The binding site on this Arc-like DNA binding domain-containing protein from Helicobacter poses a problem of mixed chemistry. A long helix carries leucines and tyrosines among histidines and glutamates, while neighbouring strands present largely nonpolar side chains. A binder has to cover this extended, oily surface while accommodating its polar groups.

Target sequence: MSESIEINIEDRRFSISLAPLSARAQSEIRAFFSPDNEQKRVKIVELLQAYITKSEEHARLHQSLEHLYSEIEQTQKASKAEASNIDSPQIDILSSENL

Starting design, an 85-residue minibinder with two helices: MSDEDEAFDEDDLDLLRGMIRYLRKTRPSIDAVLRILINNPDDFSDETIAAIIKMLILMAEKPEKFERKLRRLQRKLKRYRRRRS

Backbone model:
């Protein structure tokens, strides 16, 4: 399995190791830079567009995870408030659903 | 109904915190390269292009894995809310 890819950005050549990446991520990088196993001459504008797109995806993913965490906290606060209105003993029941 | 579907446990929260921490840690480097691109649109030295490529590769690995975990946790929250009502 090849761990390196040679990339052409206009007239400039770069050699990049893909070894740290999962097989799926390697496939995505190869599809962008070497579609159909043919080395593509990538324009600078295409590289910039890809970078901006990936940066936006990273930001959206980050925001979605932060939002999910906030929603989980709010949902658990609501459940805890309901539980505090019930005279219930400790919630240290030895069932696996609380782990 | 399975006991595993009733609530978020500490393993779920640890997973979510870890993903958020990773994205928070990587954000400054992504933004630094983006600021270079915005502020220097005509100056694409080999060093700048290499930085763009390096960050593209960095961004390729984790978002795929994190998206799947996000979707799983979102579905779990949706099921939990239905039962809580």
């Amino acid at each position: 399995m090849s761990e390196s890819i040679e990339i052409n950005i206009e007239d400039r050549r770069f050699s990049i190791s893909l070894a740290p990446l999962s097989a799926r991520a390697q496939s995505e990088i190869r599809a962008f830079f070497s579609p159909d196993n043919e080395q593509k001459r990538v324009k600078i504008v295409e590289l910039l567009q890809a970078y901006i797109t990936k940066s936006e995806e990273h930001a959206r993913l980050h925001q979605s995870l932060e939002h999910l965490y906030s929603e989980i906290e709010q949902t658990q606060k609501a459940s805890k408030a309901e539980a505090s209105n019930i005279d219930s003993p400790q919630i240290d029941i030895l069932s696996s659903e609380n782990l | 109904m399975s006991d595993e579907d009733e609530a978020f446990d500490e393993d779920d929260l640890d997973l979510l915190r870890g993903m958020i921490r990773y994205l928070r840690k990587t954000r400054p480097s992504i933004d630094a390269v983006l600021r270079i691109l915005i502020n220097n649109p005509d100056d694409f030295s080999d060093e700048t292009i290499a930085a763009i490529i390096k960050m593209l590769i960095l961004m390729a690995e984790k978002p795929e894995k994190f998206e799947r975990k996000l979707r799983r946790l979102q579905r779990k929250l949706k099921r939990y809310r239905r039962r809580r009502s």

All structures and binding outcomes here are computed predictions, and none is backed by experiment. Each step changes the template, meaning the best design so far, and every change is in the binder.

## Step 1: position 81

The change p.Arg81Lys is predicted to be harmless, with no gain. Near the end of the binder's second helix, arginine forms a salt bridge with target Glu71 and a hydrogen bond to target Thr75. Lysine keeps only the salt bridge, which appears to be enough. The template stays.

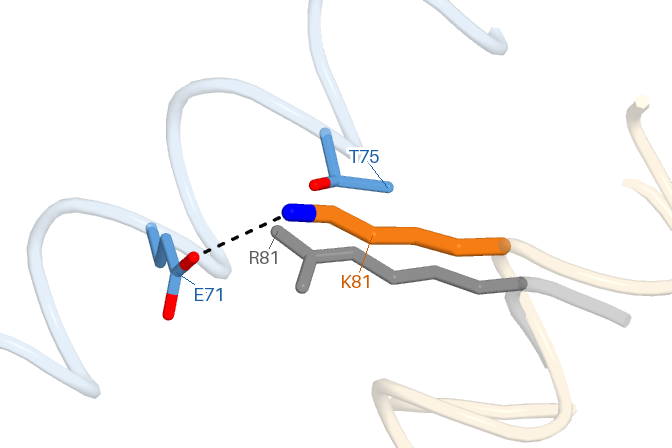
The p.Arg81Lys change beside target Glu71 and Thr75, with the old side chain gray, the new one orange and target residues blue. Only one of the repeated predictions is pictured each time, with dashes for its possible hydrogen bonds; the text follows the consensus of the predictions, so the two can differ.

## Step 2: positions 24 and 27

Together, p.Arg24Lys and p.Arg27Ile are expected to leave affinity about the same, and neither is kept. In the first helix, Lys24 preserves the salt bridge to target Glu66. Ile27 gives up arginine's hydrogen bonds to target Ser55 and His58 and rests against His62, suggesting that those bonds are dispensable.

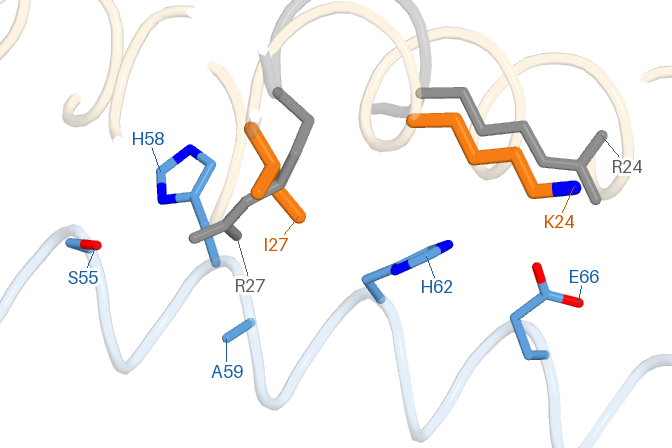
The p.Arg24Lys and p.Arg27Ile changes with target Ser55, His58, Ala59, His62 and Glu66.

## Step 3: position 60

The change p.Ala60Val is predicted to strengthen binding. Alanine, in the second helix, touches only target Ile29, whereas valine also reaches Ala25, Glu28 and Lys54. Its two extra methyl groups probably fill space that alanine leaves open. Val60 enters the template.

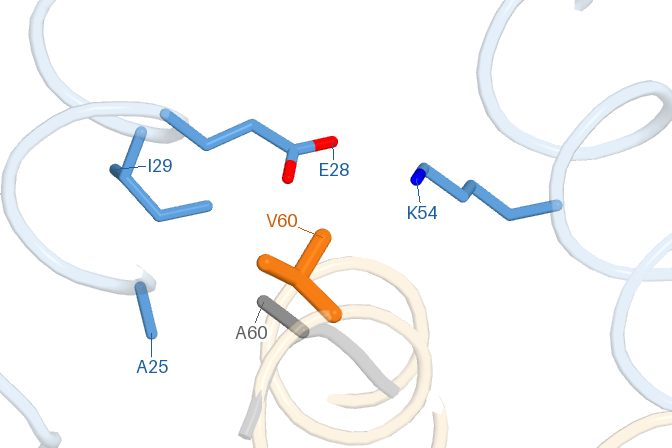
The p.Ala60Val change among target Ala25, Glu28, Ile29 and Lys54.

## Step 4: position 53

With p.Ile53Met, affinity is expected to fall, so isoleucine stays. Both side chains contact Ile7, Ile9, Phe14 and Ile16 on the target's strands, but methionine misses target Leu47. Nearby packing also goes, including binder Ala50 against target Phe14. A branched, less flexible side chain may fit this spot better.

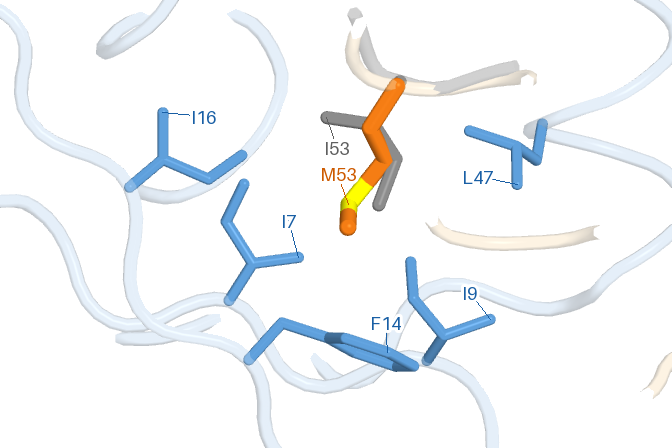
The p.Ile53Met change with target Ile7, Ile9, Phe14, Ile16 and Leu47.

## Step 5: position 68

The change p.Arg68Gly is predicted to be neutral and is not carried forward. It removes a positive charge close to target Arg24, and glycine makes no lasting contact. Binder Leu56 gains contact with target Phe33. Any relief from repulsion may be offset by glycine's low helix propensity.

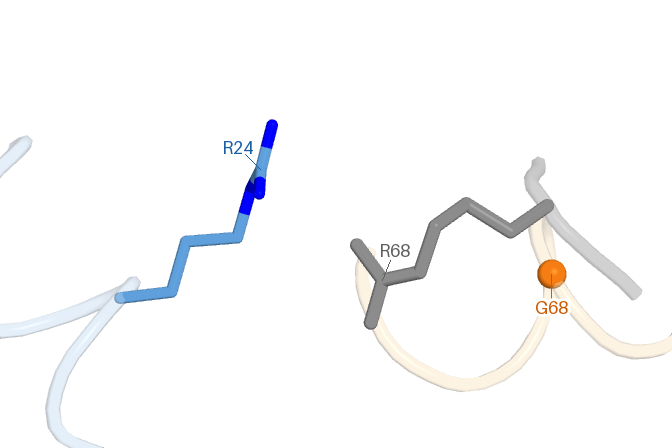
The p.Arg68Gly change near target Arg24.

## Step 6: positions 1 and 26

Combining p.Met1Pro with p.Thr26Arg is predicted to impair binding, and both are dropped. The binder's first residue has no stable target contact in either form. Binder Thr26 hydrogen-bonds to target His58, which arginine only grazes, and binder Ile30 loses its backbone hydrogen bond to target Tyr51. Position 26 is the likelier cause, though it is not tested alone.

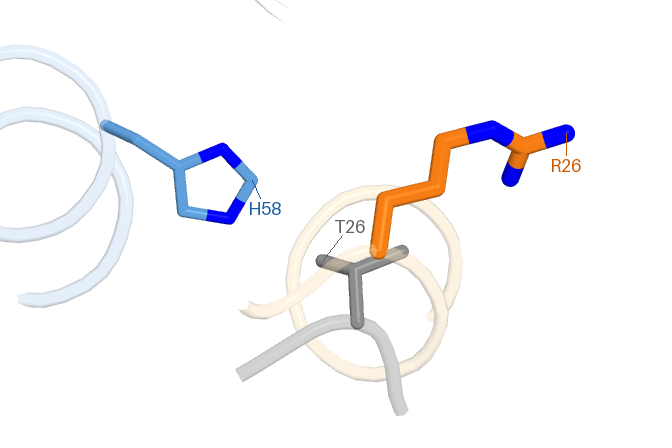
The p.Thr26Arg change beside target His58.

## Step 7: positions 37 and 52

The pair p.Leu37Tyr and p.Ile52Val is predicted to destabilize the complex severely and is discarded. Tyr37 keeps target Leu48 and adds Ile44, while Val52 still meets target Leu47 and Tyr51. First-helix contacts also shift around target Tyr51 and His58. These differences do not readily explain so large a drop, and neither change can be singled out.

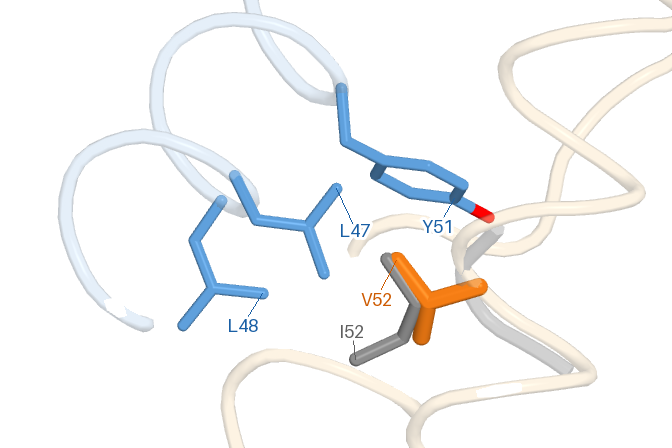
The p.Ile52Val change with target Leu47, Leu48 and Tyr51.

## Step 8: position 16

The change p.Leu16Glu is expected to reduce affinity sharply. Leucine, in the first helix, nestles against target Leu65, Leu68 and Tyr69. With glutamate the binder cannot be placed reliably, so its new contacts are unknown. The cost of burying a charge in a nonpolar patch is a plausible reason. Leu16 stays.

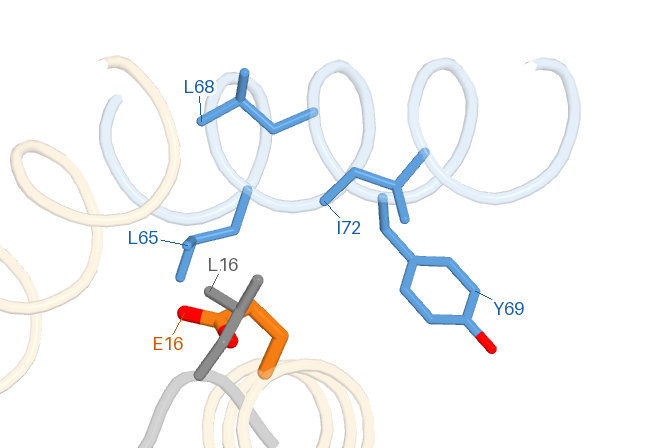
The p.Leu16Glu change with target Leu65, Leu68, Tyr69 and Ile72.

## Step 9: positions 61 and 73

Making both p.Glu61Gln and p.Leu73Gln is predicted to leave binding much as it is. Gln61 stays against target Leu21 but loses glutamate's hydrogen bonds to Ser22. Gln73 only brushes target Leu68, where leucine sits closely. Binder Leu13 gains contact with target Tyr69, which might partly compensate. Neither change is kept.

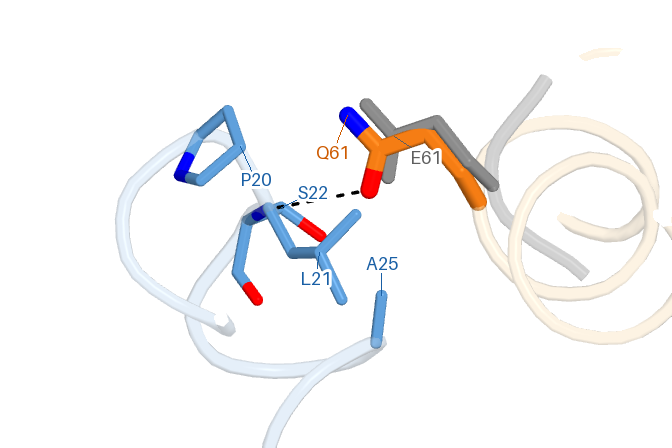
The p.Glu61Gln change beside target Pro20, Leu21, Ser22 and Ala25.

## Step 10: positions 34 and 53

Together, p.Leu34Tyr and p.Ile53Tyr are predicted to weaken binding. Tyr34 keeps target Tyr51 and adds target Ile52. Tyr53 retains only target Ile16, losing Ile7, Ile9, Phe14 and Leu47. A poor fit for the bulky ring would agree with the methionine result, although position 34 may contribute. The template stands.

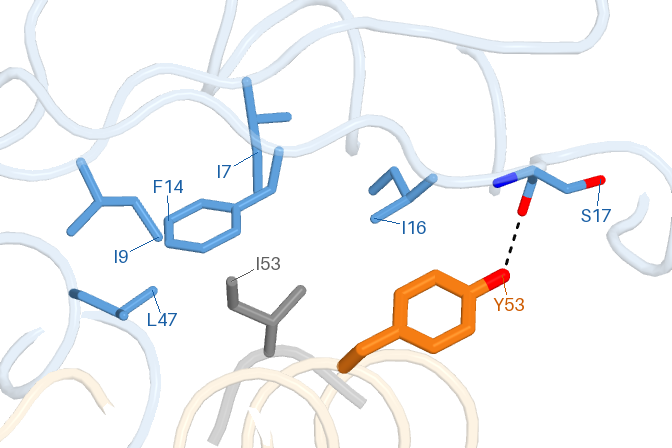
The p.Ile53Tyr change with target Ile7, Ile9, Phe14, Ile16, Ser17 and Leu47.

## Step 11: position 5

For p.Asp5Gln, the predicted effect is negligible. Neither side chain holds a contact with the target from the binder's opening loop, so removing the charge probably matters little. Aspartate remains.

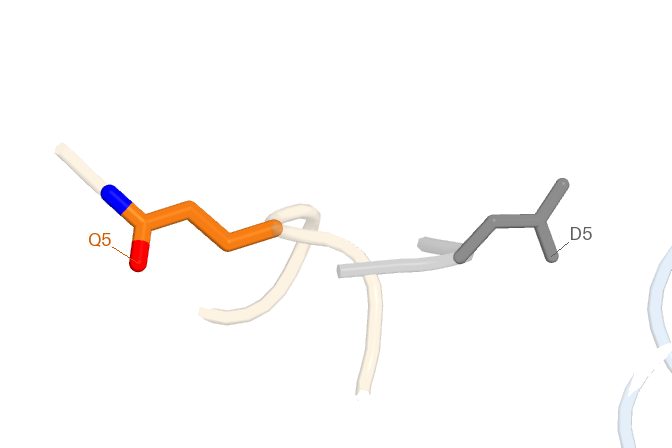
The p.Asp5Gln change, with the old binder laid onto the new pose and no target residue near enough to draw.

## Step 12: positions 56 and 80

The pair p.Leu56Phe and p.Tyr80Arg is predicted to be harmful and is set aside. Phe56 keeps target Ala50, Tyr51 and Lys54 and adds Phe32 and Phe33. Arg80 scarcely reaches target Thr75, on which tyrosine rests, and nearby binder Leu77 loses target Ile72. Looser packing at this end of the helix may be responsible, but this step cannot separate the two changes.

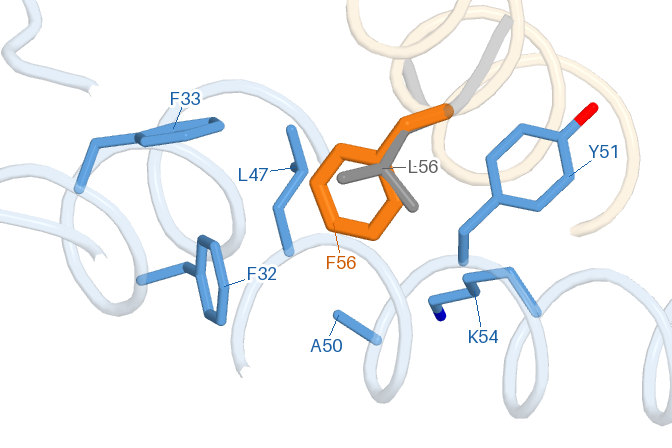
The p.Leu56Phe change among target Phe32, Phe33, Leu47, Ala50, Tyr51 and Lys54.

## Step 13: positions 57 and 63

Combining p.Ile57Phe with p.Pro63Leu is expected to enhance affinity. Phe57 keeps isoleucine's contacts with target Ile16, Leu21 and Ile29 and adds Ile5, Ile7, Leu18 and Phe33, apparently filling a broad hydrophobic pocket. Pro63 merely skims target Leu61, whereas Leu63 lies against target Lys54, Glu57 and His58. Removing proline may also steady the second helix. Both changes join the template, with their separate shares unknown.

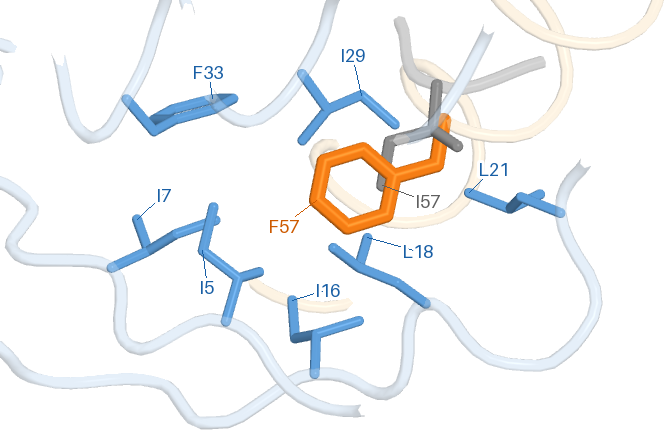
The p.Ile57Phe change among target Ile5, Ile7, Ile16, Leu18, Leu21, Ile29 and Phe33.

## Step 14: position 13

The change p.Leu13Met is predicted to make little difference and is not adopted. Leucine has only glancing contact with target Tyr69, Ile72 and Gln76, while methionine settles onto the first two. The cost of ordering a more flexible side chain may cancel the added packing.

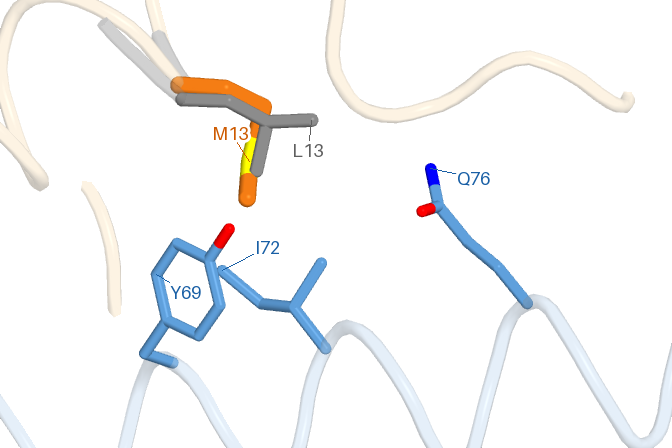
The p.Leu13Met change near target Tyr69, Ile72 and Gln76.

## Step 15: position 56

On its own, p.Leu56Phe is predicted to be harmless. The ring keeps leucine's contacts with target Phe33, Tyr51 and Lys54 and adds Ala50 without evident benefit, so leucine stays. This points toward p.Tyr80Arg as the problem in step 12, though the template now differs.

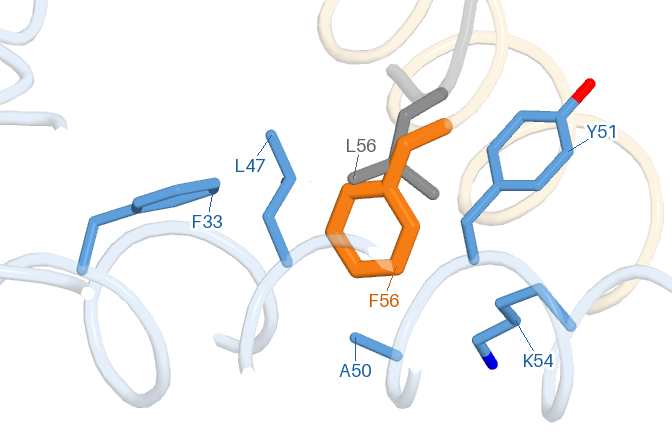
The p.Leu56Phe change with target Phe33, Leu47, Ala50, Tyr51 and Lys54.

## Step 16: position 27

With p.Arg27Glu, expected affinity is about unchanged. Arginine hydrogen-bonds to target Ser55 and His58, whereas glutamate finds no steady partner. As with isoleucine in step 2, those bonds seem to add little, perhaps because water can replace them. The template keeps arginine.

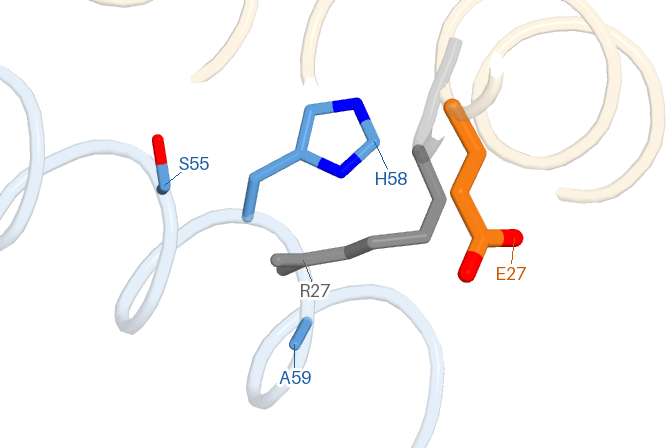
The p.Arg27Glu change beside target Ser55, His58 and Ala59.

## What the target wants

The best design overall carries p.Ile57Phe, p.Ala60Val and p.Pro63Leu, which together are predicted to improve binding over the start. Its interface is modelled with confidence.

Final sequence: MSDEDEAFDEDDLDLLRGMIRYLRKTRPSIDAVLRILINNPDDFSDETIAAIIKMLFLMVEKLEKFERKLRRLQRKLKRYRRRRS

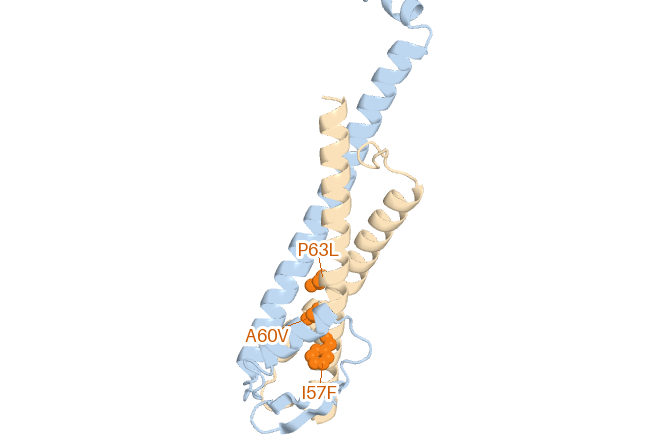
The whole final complex, with the target pale blue, the binder pale orange and side chains that differ from the start as orange spheres.

The predictions favor well-fitted nonpolar side chains along the binder's second helix. Valine is preferred to alanine at position 60, against target Ala25 and Ile29. An aromatic Phe57 in the pocket beside the target's strands is favored jointly with Leu63 on the target's long helix. Position 53 does best with branched isoleucine, while position 56 accepts leucine or phenylalanine. On the first helix, position 16 favors a nonpolar leucine against target Leu65, Leu68 and Tyr69.

The predictions argue against glutamate at binder position 16 and methionine at 53. Paired changes also counsel caution, less certainly, with tyrosine at 34, 37 or 53, valine at 52, and arginine at 26 or 80. Polar binder positions 24, 27, 61, 68 and 81 tolerate the replacements tried, with the salt bridges to target Glu66 and Glu71 preserved by lysine, but none of these replacements brings a predicted gain.